# Substitutions in a minibinder against Coxiella burnetii AhpD

A surface that mixes hydrophobic side chains with exposed backbone poses two chemical problems at once: a binder must cover the nonpolar groups, and it must replace the hydrogen bonds that polar groups lose when water is displaced. This site on the alkyl hydroperoxide reductase AhpD of Coxiella burnetii, formed by helices and a long loop, presented both problems to a 72-residue helical minibinder.

Target sequence: MLQTYKDQLPDYAKDLKLNLTQVLSESPSSELSNQQITGVALAVAYATRNRQLIELIFQKAEAELDESTLQAIKAAASIMAMNNIYYRFVHLVKDSEYQRLPANLRMNIIANPGIDKKDFELYSLAVSAINGCGLCIDAHANTLIKAGFSKHSIQHVIRIAAVLNGLAQVSIIENKT

Starting binder: MRKRYTIREMRERLEELNKRVQNDPDISEDVKSIASWALYTFMMLSILIDDDDAEAPEIVLDAYEKVLRELQ

Folding the sequences together gives this model.
Amino acid sequence: MLQTYKDQLPDYAKDLKLNLTQVLSESPSSELSNQQITGVALAVAYATRNRQLIELIFQKAEAELDESTLQAIKAAASIMAMNNIYYRFVHLVKDSEYQRLPANLRMNIIANPGIDKKDFELYSLAVSAINGCGLCIDAHANTLIKAGFSKHSIQHVIRIAAVLNGLAQVSIIENKT
Amino acid sequence: MRKRYTIREMRERLEELNKRVQNDPDISEDVKSIASWALYTFMMLSILIDDDDAEAPEIVLDAYEKVLRELQ
């Protein structure tokens, strides 16, 4: 399925095709396991909101990840879509009074995601990158560093997000419905 | 009268608070919600302040104290 998808990519997407193979592979410089790479990829696919990409990555993820992890990935993509809007607003608005207002938003799933919190953090970082919340990106990356991930692992999460976002764009351009 | 915390101290307190309350079935979802929100907001604001020796934000301290009152 993944190889068939890659073979059908148009010539203008050749760099993205080659990058896809690379970012979905384990690397000596990255602490990410194959399961973490796949989970990040699925979280990103959800965040791109592209049906073709979601279906492609979900088929891989369903074969490799357990149900609790699949549910946590859906939760991360969803709750970060909410939080990336709210906290980007807090960051960008000139009036700092908004930093002193309670959000009045429930987000318990972040504290109790049903899986290893480090994995949930990886997904949250990736989704926050797609949604463009700079403050959220910094916070999640900082948490992962404190949890023992290297900067190369953080970069790897972002490389997955970048490549899949580009492929989501290709899907829209080629009108894959 | 009110105990104040640095960013460094508040981080430890909020992390420990969440470990304590999130897995306890006797703690209400409302209290768990305050604790989780406080930690997440703290993470965001601590990045903006970027000074572990600065005083922790009052909104976070308010939430922390509210959870503590609900625990005893």

All structures and binding effects described here were predicted by computation, not measured in a laboratory. Each step made substitutions in the best binder so far, called the baseline, and was compared with it. Substitutions were carried forward only where stated.

## Step 1: Q22F and S36A

Q22, in binder helix 1, lay against target A111, while S36, in helix 2, hydrogen-bonded to target N108. The double substitution was predicted to be slightly affinity-enhancing and became the baseline.

F22 spread over target N108, A111 and N112, whereas A36 only grazed the loop. The ring's broader coverage may have outweighed the lost hydrogen bond, although neither substitution was tested alone.

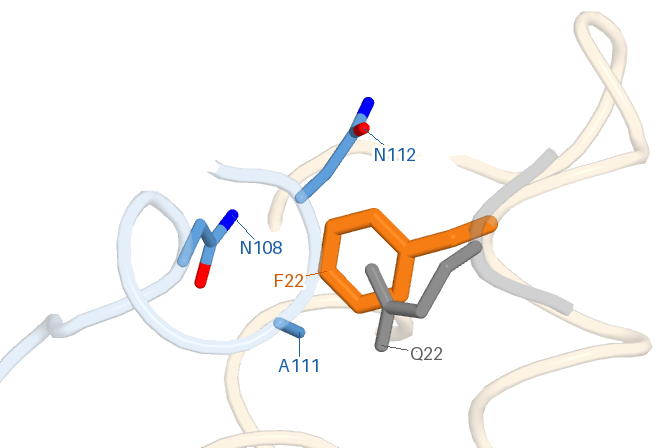
Q22F beside target N108, A111 and N112, with the old side chain gray, the new one orange and target residues blue. These views use one predicted model apiece and draw its polar contacts as dashes; a bond that most other predictions lack is treated as absent in the text.

## Step 2: F22Q and S33Q

Binder F22 covered target N108, A111 and N112, and S33 rested on target R106. Predicted binding went down against the baseline.

Q22 retained only A111, while Q33 hydrogen-bonded to the backbone of target L105, M107 and N108. Those bonds may not have repaid the cost of desolvating and ordering a longer side chain, but the ring was lost too.

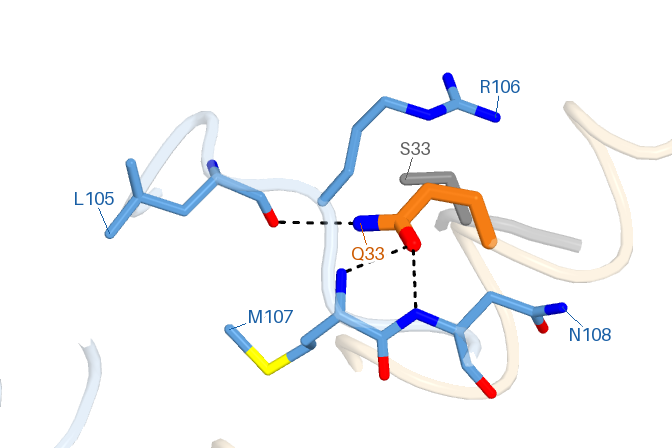
S33Q beside target L105, R106, M107 and N108.

## Step 3: F22I

Isoleucine replaced the ring that lay across target N108, A111 and N112. The computed outcome was no real change in binding.

I22 still touched A111 and N112, suggesting that a branched aliphatic group could serve about as well as an aromatic one.

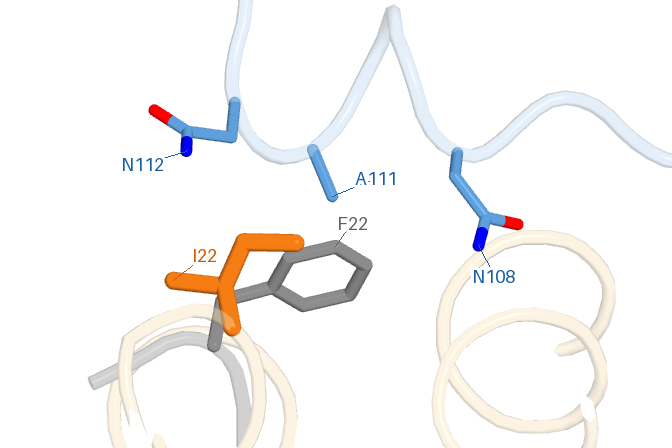
F22I beside target N108, A111 and N112.

## Step 4: F22N and M44D

Binder F22 covered the patch around target A111, and M44 nestled among target Y87, L135, C136 and A139. With these substitutions, the binder was expected to bind far less tightly.

No reliable bound arrangement emerged. Burying a carboxylate among largely nonpolar neighbors was a plausible penalty, though inseparable from the effect of F22N.

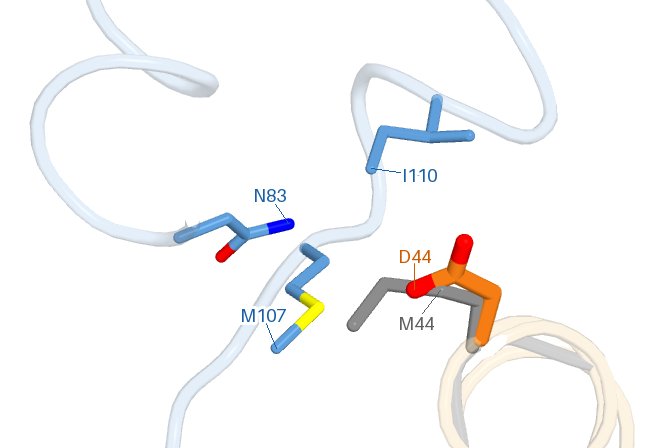
M44D with target N83, M107 and I110, the old binder superimposed on the new pose.

## Step 5: F22T, M43S and L45S

Binder F22 lay over target A111 and its neighbors, M43 met target A139, and L45 met target Q99. The combination was modelled as strongly affinity-reducing.

The binder could not be placed with confidence. Exchanging three hydrophobic side chains for small alcohols probably removed too much nonpolar surface.

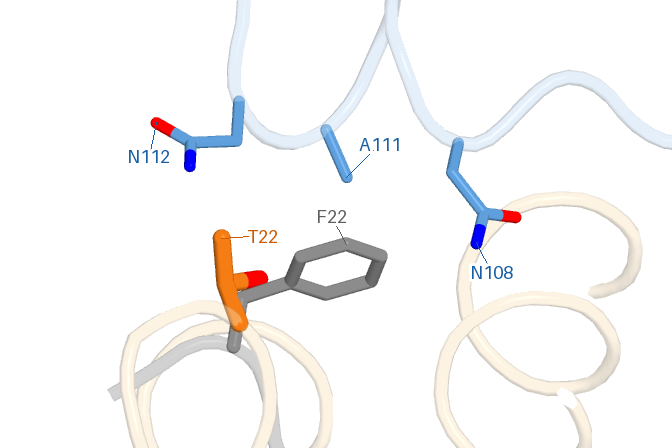
F22T with target N108, A111 and N112.

## Step 6: M44I

Isoleucine replaced the methionine that touched target Y87, L135, C136 and A139. Predicted binding stayed flat against the baseline.

I44 kept all but A139, and binder I47 lost target N142. Position 44 apparently tolerated some reshaping when its size and hydrophobic character were preserved.

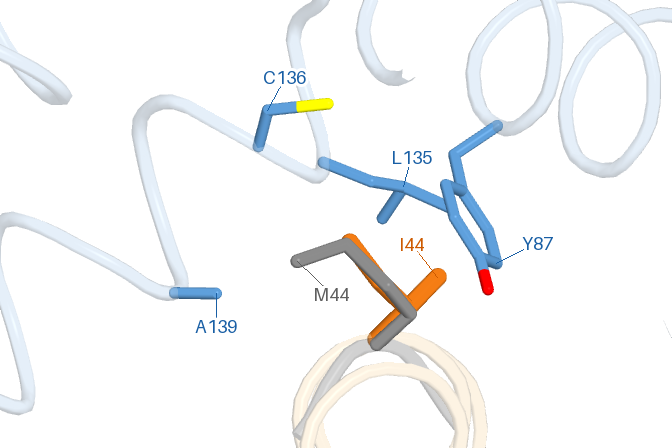
M44I among target Y87, L135, C136 and A139.

## Step 7: M43L and I59E

Binder M43 contacted target A139, while I59, in helix 3, lay along target R100, L101 and P102. The outcome was a predicted loss of binding.

L43 made only glancing contact, E59 kept only R100, and binder W37 lost target P102. Poorer nonpolar coverage at either position could have been responsible.

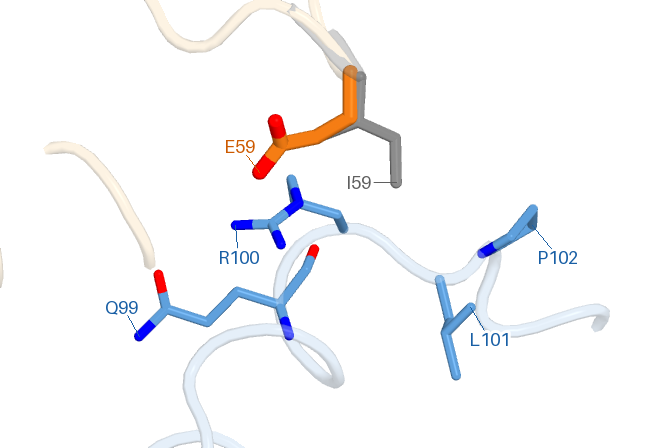
I59E beside target Q99, R100, L101 and P102.

## Step 8: W37E, I59V and E70L

Binder W37 leaned on target P102 and M107, I59 spanned target R100 to P102, and E70 had no persistent partner. With these substitutions, the binder was expected to bind more tightly, and all three entered the baseline.

E37 hydrogen-bonded to the backbone of target A103 and N104, V59 retained target R100 and P102, and L70 remained out of steady contact. A carboxylate can accept hydrogen bonds from exposed backbone NH groups, so it may have suited this loop better than an indole, although its contribution was not isolated.

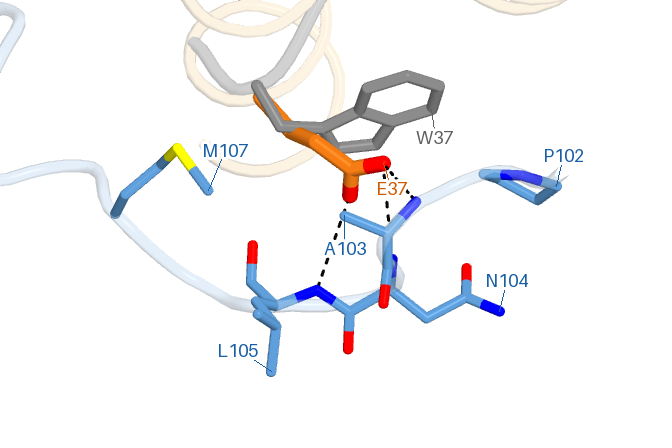
W37E beside target P102, A103, N104, L105 and M107.

## Step 9: D26S, A56S and A63L

Binder loop residues D26 and A56, like A63 in helix 3, made no lasting contact with the target. The combination was predicted to be affinity-neutral.

L63 merely brushed target P102, and neither serine found a partner. These positions were probably too peripheral to matter much.

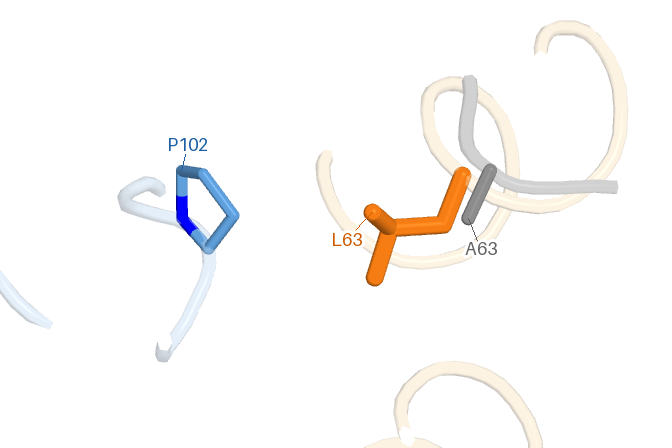
A63L near target P102.

## Step 10: F22V and Y40N

Binder F22 now rested on target A111. Y40 sat among target M80, N83, Y87, M107 and I110 and hydrogen-bonded to target H140. Computed binding fell relative to the baseline.

V22 touched target A111 and N112, while N40 hydrogen-bonded to Y87 and touched M107. Given the earlier tolerance for F22I, the vacated tyrosine pocket seemed the likelier cause.

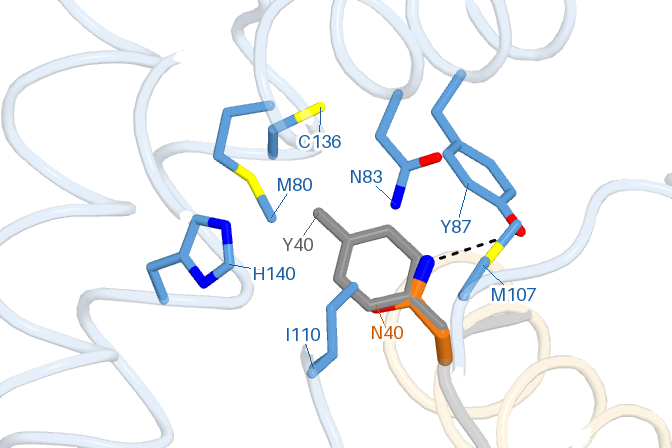
Y40N among target M80, N83, Y87, M107, I110 and H140.

## Step 11: A36Q

Glutamine replaced an alanine that by now sat against target M107. The outcome was a slight gain in predicted binding, and Q36 joined the baseline.

Q36 reached target A111 as well as M107, and binder F22 regained target N108. The longer side chain probably extended the packing while keeping a tip compatible with water.

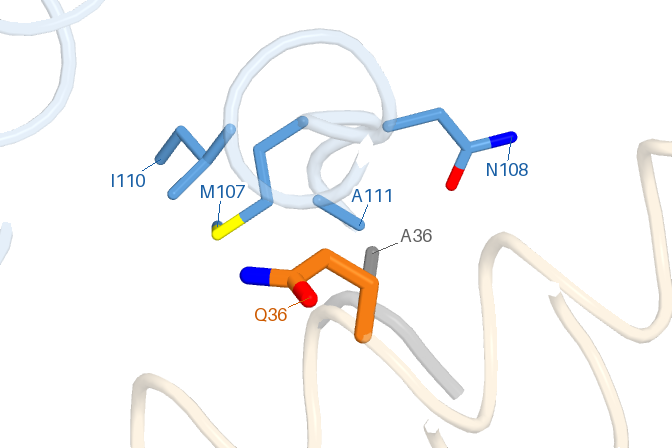
A36Q beside target M107, N108, I110 and A111.

## Step 12: Y40D, M43H and M44F

Binder Y40 filled the pocket beside target H140, M43 met target A139, and M44 lay between target Y87 and L135. With these substitutions, the binder was expected to bind much less tightly.

The modelled pose was too uncertain to assign contacts. A charge in the tyrosine pocket and rigid rings in place of flexible methionines could each have disrupted the fit.

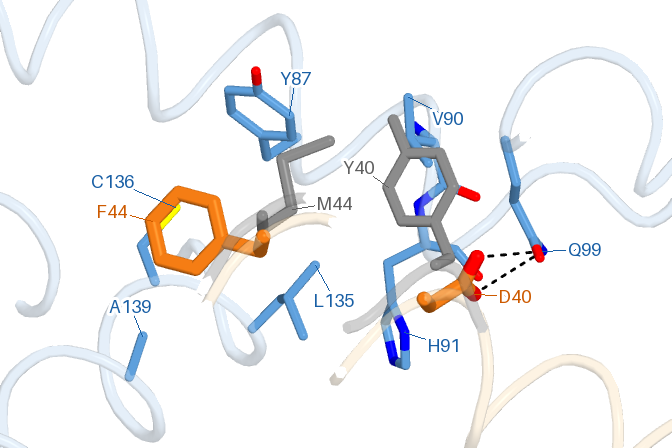
Y40D and M44F with target Y87, H91, L135 and A139, the old binder superimposed on the new pose.

## Step 13: K32T and I47Y

Binder K32 skimmed target N108, and I47 fitted against target L135, A139 and N142. The pair was computed to be strongly affinity-reducing.

T32 gained a hydrogen bond to N108, but binder E29 lost its bonds to that residue. Y47 exchanged L135 for target D138. Either a disturbed polar network or an oversized ring might have explained the result.

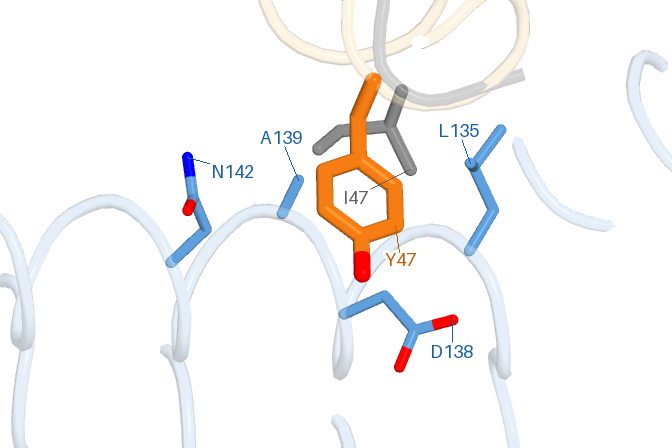
I47Y beside target L135, D138, A139 and N142.

## Step 14: E29D and S33D

Binder E29 hydrogen-bonded to target N108, while S33 touched target R106 and shared a backbone hydrogen bond with N108. Predicted binding dropped far below the baseline.

D33 formed a salt bridge with R106, but D29 scarcely reached N108, and both positions lost their hydrogen bonds to it. The new ion pair apparently could not compensate.

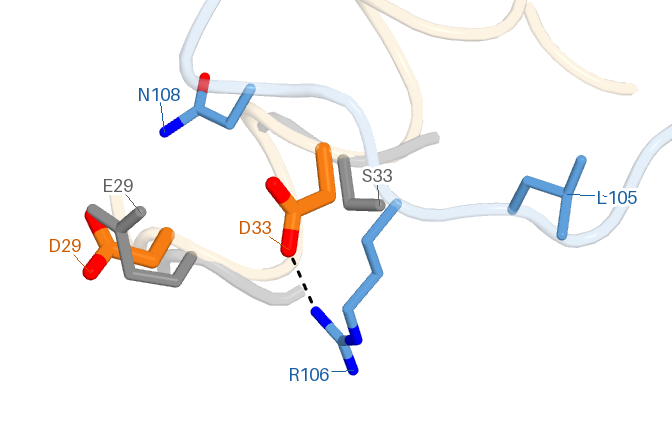
S33D and E29D beside target L105, R106 and N108.

## Step 15: Y40S

Serine replaced the tyrosine enclosed by target M80, N83, Y87, M107, I110 and H140. The modelled outcome was a loss of binding.

S40 hardly reached the pocket walls and made no hydrogen bond to H140. This single substitution suggested that a hydroxyl was insufficient without the ring that positioned it and filled the space.

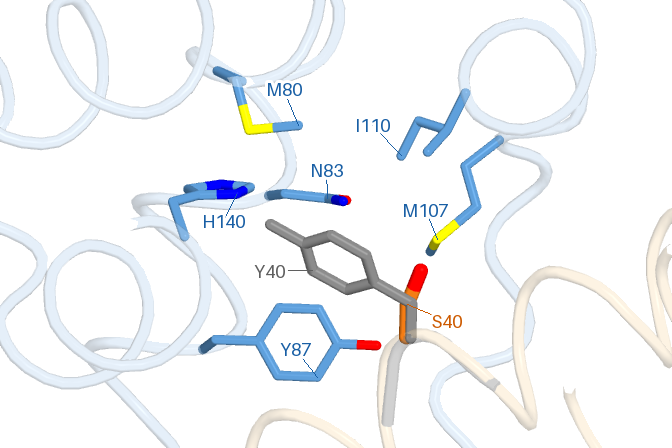
Y40S among target M80, N83, Y87, M107, I110 and H140.

## Step 16: V59M

Binder V59 lay along target R100, L101 and P102. With methionine there, the binder was expected to bind less tightly.

M59 touched only R100, as E59 had. Compact, β-branched side chains seemed to fit this stretch better than long, flexible ones.

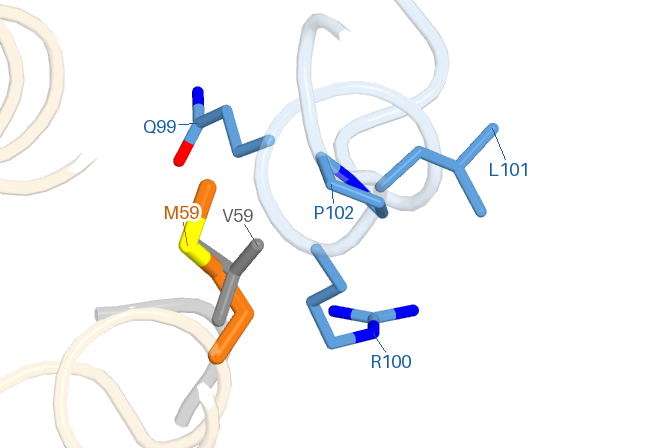
V59M beside target Q99, R100, L101 and P102.

## Step 17: Q36L

Leucine replaced the glutamine that contacted target M107 and A111. The substitution was predicted to be affinity-reducing.

L36 kept both partners and added target N108, while binder M43 lost target A139. The local contacts did not explain the decline.

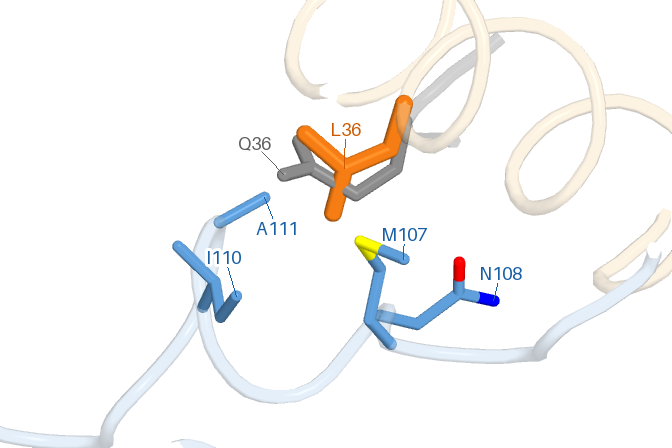
Q36L beside target M107, N108, I110 and A111.

## Step 18: S33D

Binder S33, which adjoined target R106 and shared a backbone hydrogen bond with target N108, was now changed alone. Computed binding went sharply down against the baseline.

D33 formed a salt bridge with R106 and hydrogen bonds to N108. However, backbone hydrogen bonds disappeared between binder E29 and N108 and between binder E37 and target L105. A larger, strongly hydrated group probably upset the fit along the loop, and could by itself have accounted for step 14.

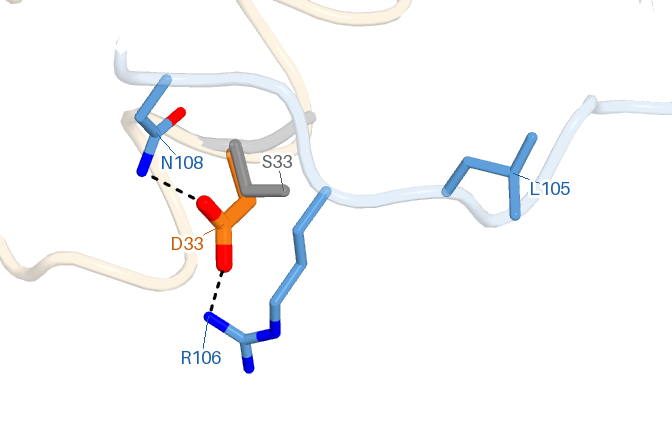
S33D beside target L105, R106 and N108.

## Step 19: F22S, Y40L and L48V

Binder F22 covered target N108 and A111, Y40 occupied its pocket, and L48 lightly touched target H91, Q99 and L135. The outcome was a large predicted loss of binding.

S22 made a backbone hydrogen bond with target N112, V48 met L135, and L40 retained only target Y87 and M107. Incomplete filling of the pocket probably contributed, though the other substitutions may have shared responsibility.

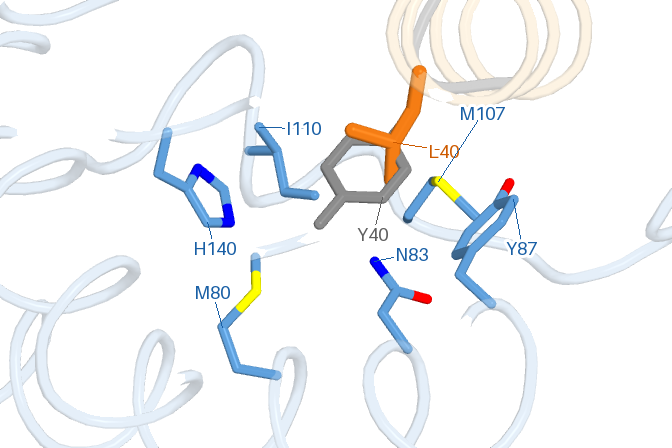
Y40L among target M80, N83, Y87, M107, I110 and H140.

## The design with Q22F, S36Q, W37E, I59V and E70L

The baseline established in step 11 was the best design overall. Its predicted binding was far better than that of the starting binder, and its interface was modelled with confidence.

Final binder: MRKRYTIREMRERLEELNKRVFNDPDISEDVKSIAQEALYTFMMLSILIDDDDAEAPEVVLDAYEKVLRLLQ

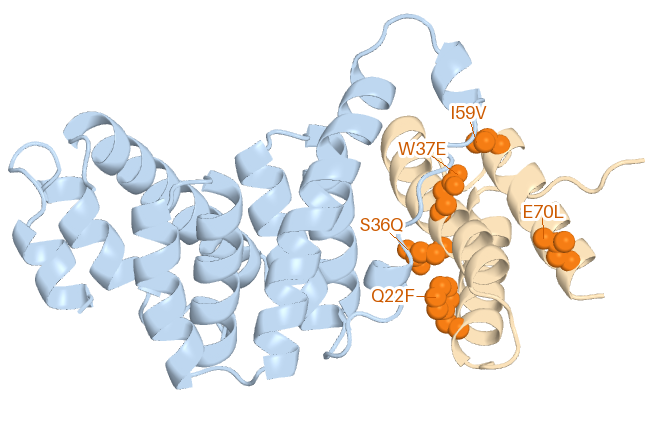
The final complex, with the target pale blue, the binder pale orange and side chains that differ from the start as orange spheres.

## What the target wanted from a binder

The predictions favored an interface carried mainly by binder helix 2. Y40 filled the pocket and hydrogen-bonded to target H140, and every variant lacking it fared worse. Beside it, position 44 accepted methionine or isoleucine, while M43 and I47 continued the nonpolar surface over target A139.

Along the target loop, the favored arrangement was polar and closely fitted. Binder E29 bonded to target N108, D30 paired with target R106, position 33 stayed a small serine, and position 36 preferred glutamine to alanine or leucine. E37, introduced only in combination, engaged the loop backbone. On the flanking helices, the models favored phenylalanine or isoleucine at 22 and valine or isoleucine at 59.

The predictions argued against shrinking Y40, placing aspartate at 33 or putting a long, flexible side chain at 59. With less certainty, because other substitutions accompanied them, they also disfavored aspartate at 44 and tyrosine at 47. An added salt bridge or hydrogen bond did not ensure better predicted binding when existing contacts were lost along with it.